# Single changes to a nanobody against a Sulfurovum dehydratase

The target is a 3-hydroxyacyl-ACP dehydratase from an unclassified Sulfurovum, a member of an enzyme family involved in bacterial fatty acid synthesis. The sequence used here may be just one domain of the protein.

Target sequence: MKHLTKGLYTVRVIDESSWEVRLTDETHPIFKAHFESNPLLPAFLQIDILGELLGKNLQKISRSKFKLPILPNDLVLYRVVKKVDSDYSVKIFKDGKVASEIKVVYA

The binder is a nanobody of 113 residues, with three variable loops (CDR1, CDR2 and CDR3) on a supporting framework.

Starting nanobody: DVQLQASGGGSVQAGGSLRLSCVASQNISNFIGMGWYRQVPGSQRERVALINRVGTNYAGSVEGRFTISRDNAKNSIYLQMNNLKPEDSAVYYCRAFSGGDYWGQGTQVTVSS

Predicted complex (target, then binder):
Amino acid sequence: MKHLTKGLYTVRVIDESSWEVRLTDETHPIFKAHFESNPLLPAFLQIDILGELLGKNLQKISRSKFKLPILPNDLVLYRVVKKVDSDYSVKIFKDGKVASEIKVVYA
Amino acid sequence: DVQLQASGGGSVQAGGSLRLSCVASQNISNFIGMGWYRQVPGSQRERVALINRVGTNYAGSVEGRFTISRDNAKNSIYLQMNNLKPEDSAVYYCRAFSGGDYWGQGTQVTVSS
């Protein structure tokens, strides 16, 4: 389970609160598992990647809104737009547009 | 409220070295990231170097000459500046992101020919 994100993405640090995340191609097990359906990045993995970027363990998902699918080979930008105590508000951008809005609590 | 105290600036001749320090009032292991920025009069602040859990990032103009590092035990980050050039002259600011943007006071670096 913990290895679902192994080989799934590469990351480049943009600034203190933003990361450029490049998704791997469709041959990855996560995308192959969706061969007959939409080969997209599942919501729970979008949040798992965020936890790995922050080095934090997920405690609760307060809100999530998924506006655009994140696909194999996509280049997306993760940005922490607000943090209050352990509450994080994060946006994931694809081609300059918001693909996901995630509010989570980490430990 | 995060307090950041930057120090270590001064005057050096080109080719010289300086080491900047930034001490935080809180445990920096809880910060999302920290970095160094610099500004010359009439220009906007530019990023010099940053560090977070994933790694470091440097402006192209300082890569190979400057090194950012972190010491969690001392709640500090540092900027080791080697082979300094007159173009590196600026006020240097440390920055932390920990629920908001926090900036230290600047420390002047002056590199003479």

The target site includes strand residues V11, V13, I14, D15, W19, K83, D87 and Y88, helix residues E52, L53 and L54, and loop residues E16, G55, K56, D85 and S86.

Every structure and outcome here comes from computed models of the complex, and nothing is measured. Each mutant makes one change to the reference, meaning the best design so far, and is compared with it. The first reference is the starting nanobody, which has no reliable predicted position on the target.

## I32->Y

Replacing the binder's I32, in CDR1, with tyrosine gives a predicted loss. Neither version can be placed on the target with confidence, so there are no trustworthy contacts to explain the difference.

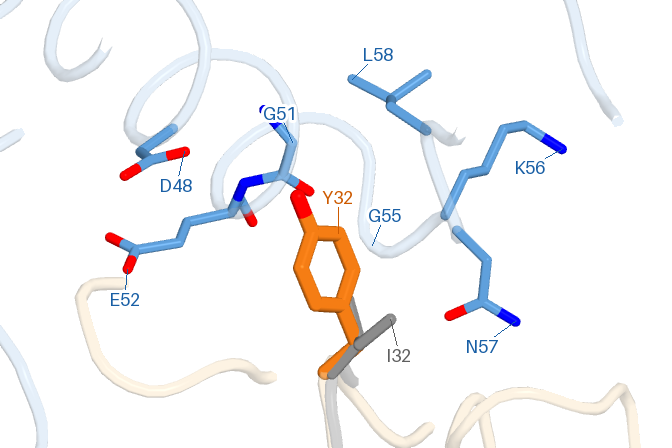
I32->Y near target E52, G55 and K56, with the old binder laid onto the new pose and the old side chain in gray, the new one in orange and target residues in blue. Throughout, dashed lines are the polar contacts of just the one model drawn; the text counts only contacts that most of the models share.

## F97->W

Tryptophan in place of F97, in CDR3, brings a large predicted gain. The nanobody now settles into a defined pose, where W97 lies against target E16 and hydrogen bonds to its backbone. Tryptophan has a broader ring than phenylalanine and adds an NH donor, which together may anchor CDR3 on this target loop. This mutant becomes the reference.

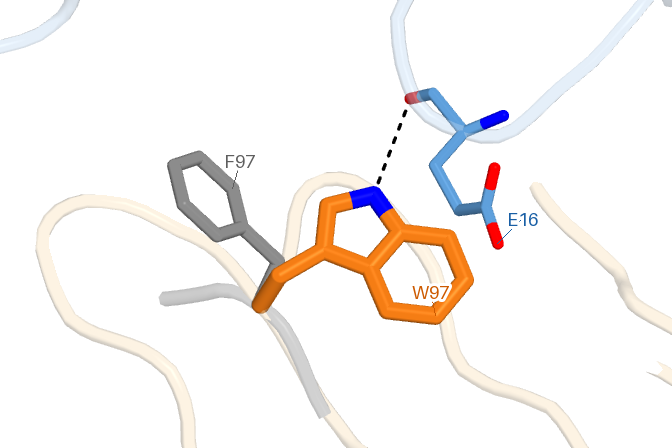
F97->W beside target E16, with the old binder superimposed on the new pose.

## V54->I

In CDR2, changing V54 to isoleucine leads to a predicted loss. The valine rests against target V11 and L53, a hydrophobic pair where strand meets helix. With isoleucine, the placement of the nanobody becomes uncertain. Both side chains are nonpolar and branched, so the likely difficulty is room for the extra carbon.

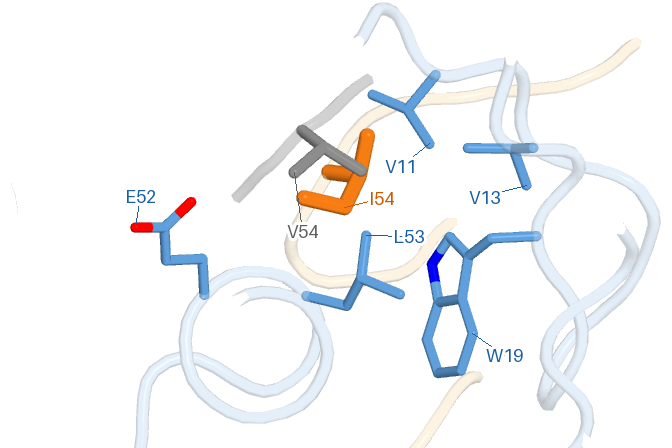
V54->I among target V11, V13, W19 and L53.

## I32->V

Shortening the binder's I32 to valine is a predicted loss. In the reference, isoleucine contacts target L54, K56 and Y88, whereas valine meets S17, W19 and K83.

Elsewhere, binder R47 loses its salt bridge to target E16, binder N57 loses its hydrogen bond to the backbone of target I14, and binder R95 comes to lie against E16. Removing one carbon seems to shift the whole nanobody at the expense of useful polar bonds.

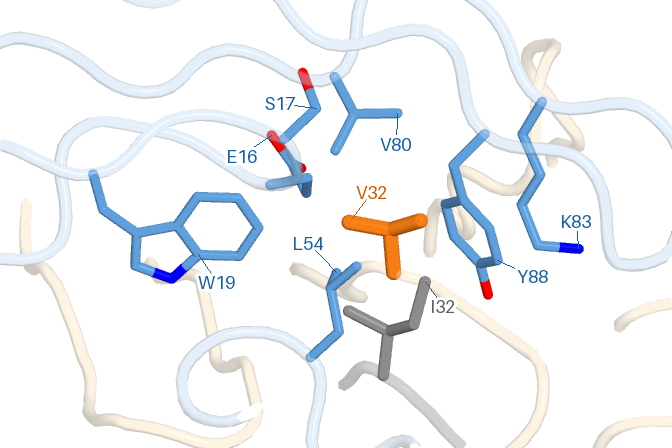
I32->V with target S17, W19, L54, K83 and Y88.

## L50->W

A large predicted loss follows when L50, in CDR2, becomes tryptophan. Leucine sits against target D15 and E16, on the same stretch that binder W97 holds, and the mutant has no dependable pose. A double ring probably cannot fit here without pushing that stretch away.

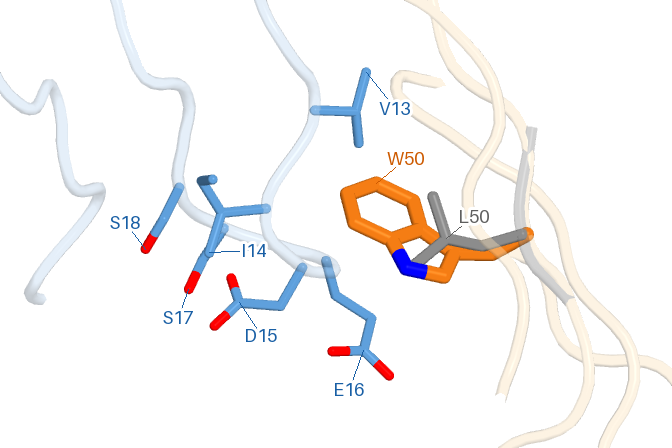
L50->W laid onto the reference pose, beside target residues V13 through S18.

## G33->P

Proline at binder position 33, in CDR1, produces a large predicted loss. The original glycine has no consistent contact with the target, so lost contacts do not explain why the complex becomes uncertain. Proline restricts the backbone and removes its NH, which might distort the loop next to binder I32.

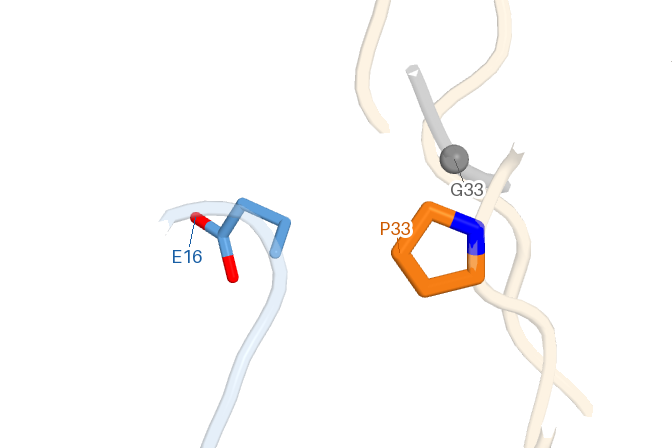
G33->P with target E16.

## G55->W

Exchanging the binder's G55 for tryptophan results in a large predicted loss. This CDR2 glycine only grazes target V13, and with tryptophan the model finds no convincing arrangement. The ring may crowd the interface, or the turn may need a backbone shape that glycine adopts more easily.

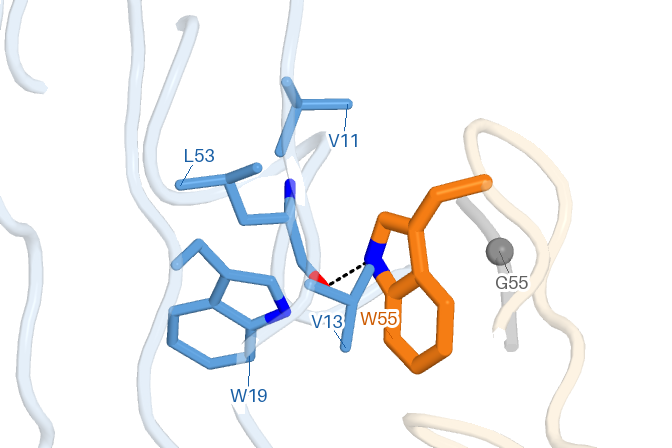
G55->W near target V11, V13, W19 and L53.

## I32->T

Threonine at binder position 32 comes out as a predicted loss. It still touches target L54 and adds a hydrogen bond to that residue's backbone, but it gives up isoleucine's contacts with target K56 and Y88. The new bond apparently does not make up for the smaller nonpolar surface.

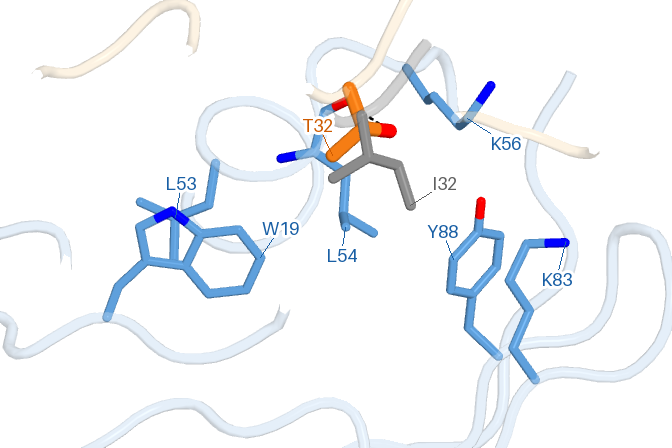
I32->T among target W19, L54, K56 and Y88.

## N57->D

Turning N57 of CDR2 into aspartate causes a large predicted loss. Asparagine lies against target V13 and hydrogen bonds to the backbone of V13 and I14, while the aspartate mutant cannot be placed reliably.

The two side chains have nearly the same shape, but aspartate trades the amide's donor group for a negatively charged oxygen. That would be a poor partner for backbone carbonyls along a strand.

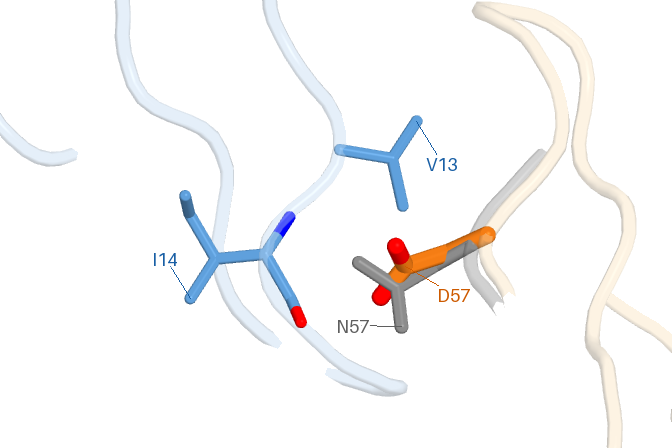
N57->D laid onto the reference pose, next to target V13 and I14.

## S98->Y

With tyrosine replacing S98 in CDR3, the result is a predicted loss. The serine's backbone hydrogen bonds to target K83, a residue that tyrosine hardly reaches.

Other contacts move too. Binder I32 leaves target L54 and meets S17, and binder N52 picks up target W19 and a hydrogen bond to the backbone of D15. The salt bridge from binder R47 to target E16 disappears, as does the bond from binder N57 to target I14. I32->V loses the same two links, which suggests a similar slip across the site.

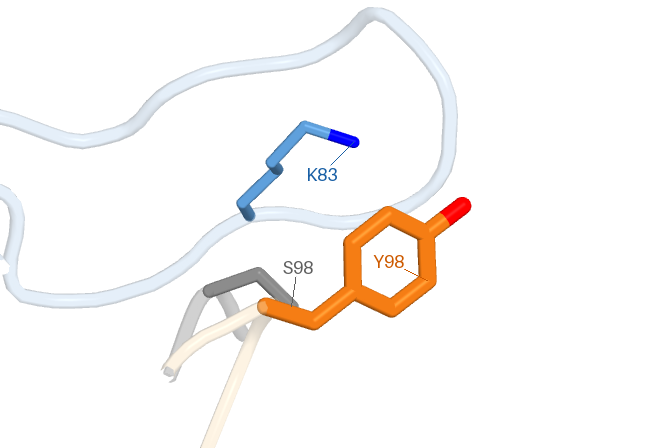
S98->Y beside target K83, with the old binder laid onto the new pose.

## V54->Y

Putting tyrosine at binder position 54 yields a large predicted loss. Valine's fit against target V11 and L53 gives way to an unresolved pose. As with isoleucine, size is a plausible cause, and the much bulkier ring carries the greater penalty.

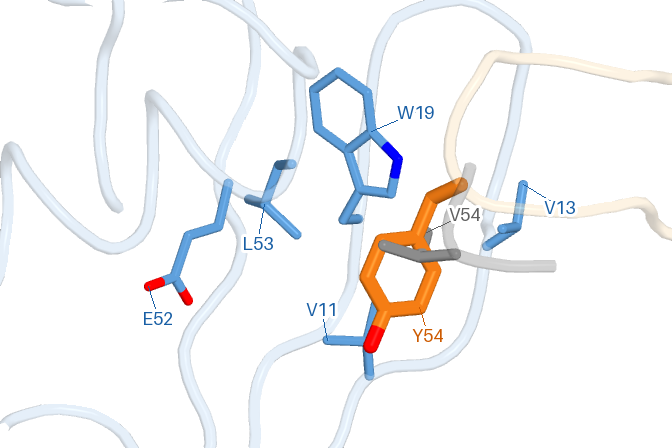
V54->Y among target V11, V13, W19 and L53.

## N57->S

Serine in place of the binder's N57 is a large predicted loss. The complex is no longer well defined, leaving no clear substitute for the bonds to target V13 and I14. Serine is neutral and can donate a hydrogen bond, but is probably too short to make both. Taken with the aspartate result, this suggests that the position needs both the reach and the chemistry of the amide.

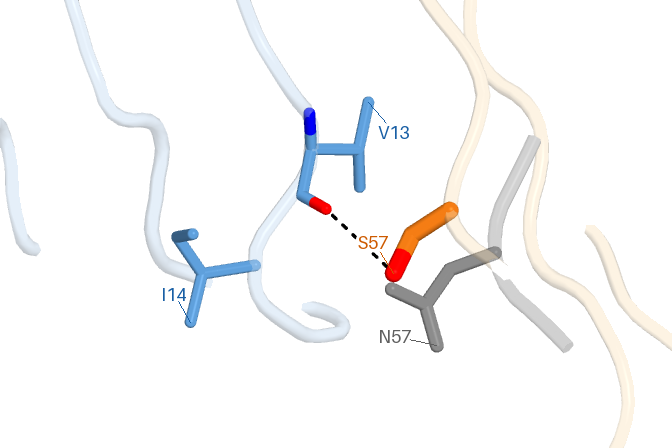
N57->S next to target V13 and I14.

## G99->L

Changing G99 of CDR3 to leucine earns a predicted gain. Glycine only brushes target K83 and D85, whereas leucine settles against D85, S86 and Y88. It appears to cover surface that was going unused, and the ring of Y88 is a natural partner for a nonpolar side chain. The reference now carries F97->W + G99->L.

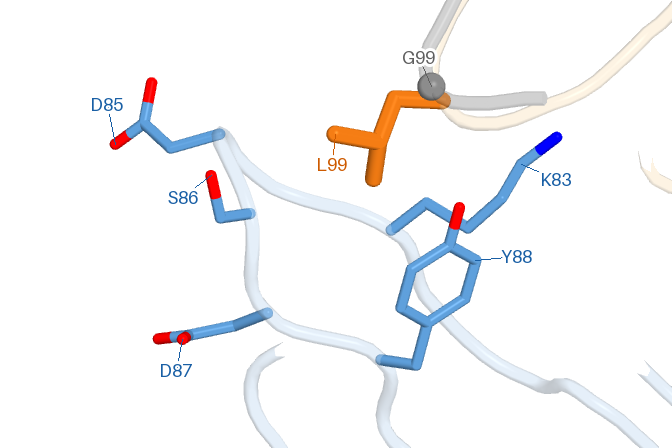
G99->L with target K83, D85, S86, D87 and Y88.

## R53->N

Swapping R53 of CDR2 for asparagine gives a predicted gain. Both residues touch target G55, but asparagine also hydrogen bonds to the backbone of target E52. Backbone carbonyls near the end of a helix often lack partners, and a short amide may reach one more readily than a long, flexible arginine. The reference becomes R53->N + F97->W + G99->L.

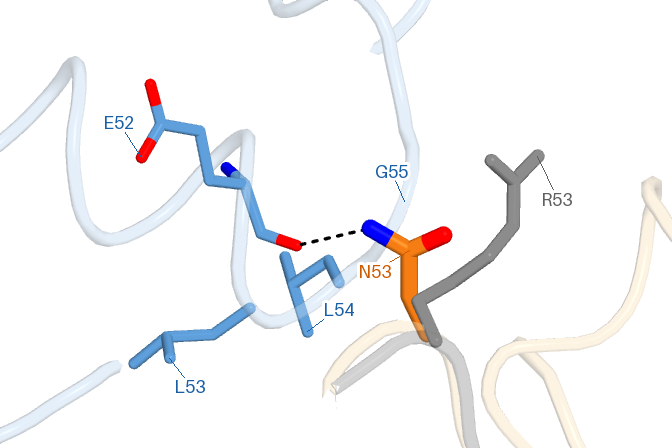
R53->N beside target E52, L53, L54 and G55.

## R95->G

Cutting R95 of CDR3 back to glycine brings a large predicted loss. In the current reference this arginine forms a salt bridge with target E16, and without it the nanobody has no settled position. Losing the charge pair is the simplest explanation, although glycine could also loosen the base of the loop.

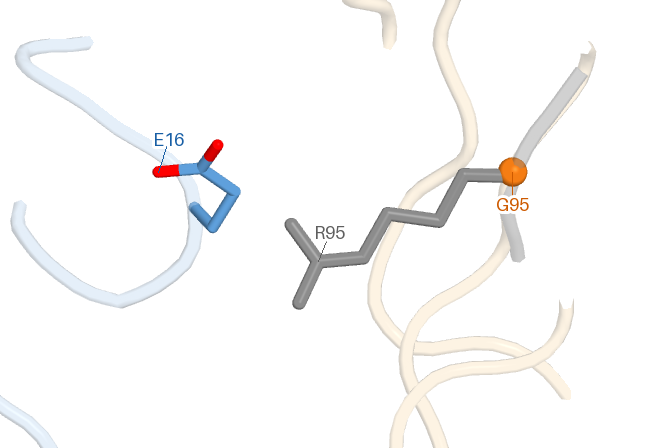
R95->G laid onto the reference pose, near target E16.

## I32->Y on the current reference

Tyrosine at binder position 32 is a large predicted loss in this background. Isoleucine now nestles among target W19, L54 and Y88, and the tyrosine mutant lacks a credible pose. Valine and threonine, both smaller, also did worse than isoleucine, so this patch seems to favor a nonpolar side chain of intermediate size.

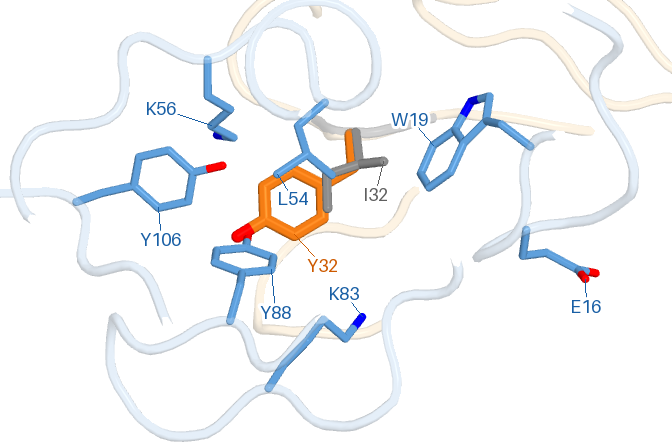
I32->Y laid onto the reference pose, among target W19, L54, K56 and Y88.

## V54->L

Leucine at binder position 54 leads to a large predicted loss. The reference valine still contacts target V11 and L53, but with leucine the predicted docking is unreliable. Leucine is at least as hydrophobic and branches farther from the backbone, which again points to size and shape.

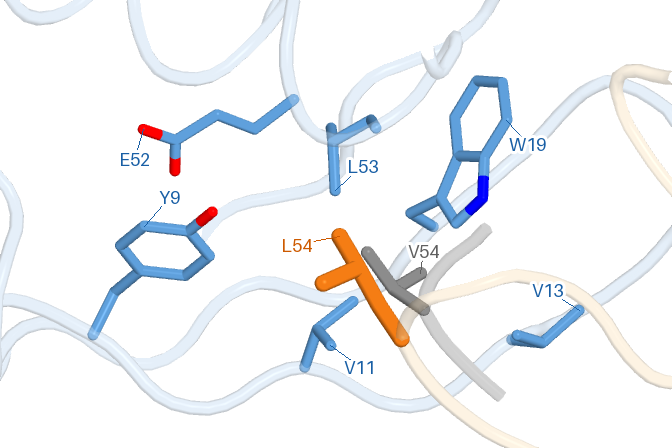
V54->L with target Y9, V11, V13, W19 and L53.

## V54->Y on the current reference

Repeated with binder N53 and L99 present, the change from V54 to tyrosine again shows a large predicted loss. No stable pose replaces the one in which valine meets target V11 and L53. The gains elsewhere, even at the neighboring position, do not seem to make room for a ring.

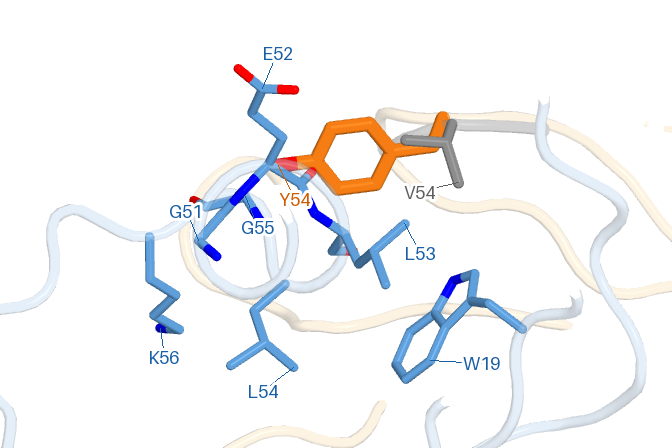
V54->Y laid onto the reference pose, near target W19, E52, L53 and G55.

## The best design: R53->N + F97->W + G99->L

The best design overall carries these three changes. It shows a large predicted gain over the starting nanobody, and its interface is modelled with confidence.

Final nanobody: DVQLQASGGGSVQAGGSLRLSCVASQNISNFIGMGWYRQVPGSQRERVALINNVGTNYAGSVEGRFTISRDNAKNSIYLQMNNLKPEDSAVYYCRAWSLGDYWGQGTQVTVSS

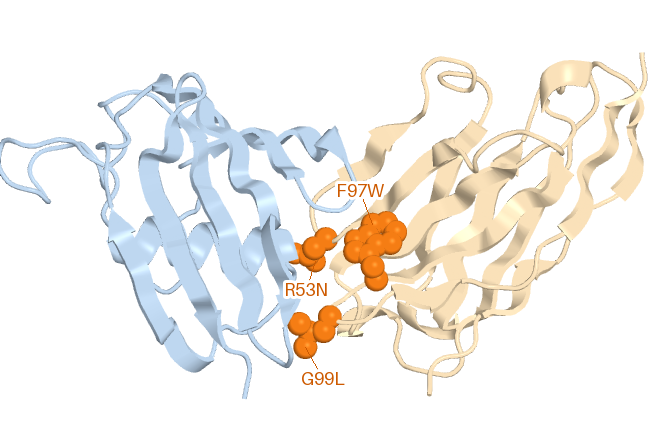
The whole final complex, with the target in pale blue, the binder in pale orange and the side chains of R53->N + F97->W + G99->L as orange spheres.

## What this target wants from a binder

The predictions favor a binder that surrounds target E16. Binder R47 and R95 form salt bridges with it, Y37 adds a hydrogen bond, L50 lies alongside, and W97 both covers it and bonds to its backbone. Y37 and R47 are framework residues, so the binding surface extends beyond the loops. Positive charge at 95 and a donor-bearing aromatic ring at 97 have direct support from the mutants.

Short amides are favored where the target offers backbone. Binder N57 bonds to the strand at target V13 and I14, and binder N53 to the helix at target E52. The binder's own backbone adds bonds from N30 to target K56, from S98 to target K83 and from L99 to target Y88.

The nonpolar patches appear to need closely matched side chains: isoleucine at binder position 32 against target W19, L54 and Y88, valine at 54 against target V11 and L53, and leucine at 99 over target K83, D85, S86 and Y88.

The models argue against enlarging binder V54, placing big aromatics at 32, 50, 55 or 98, shrinking I32, or putting proline at 33. They also disfavor aspartate or serine at 57 and glycine at 95. Even a one-carbon change at 32 or 54 is enough to weaken predicted binding.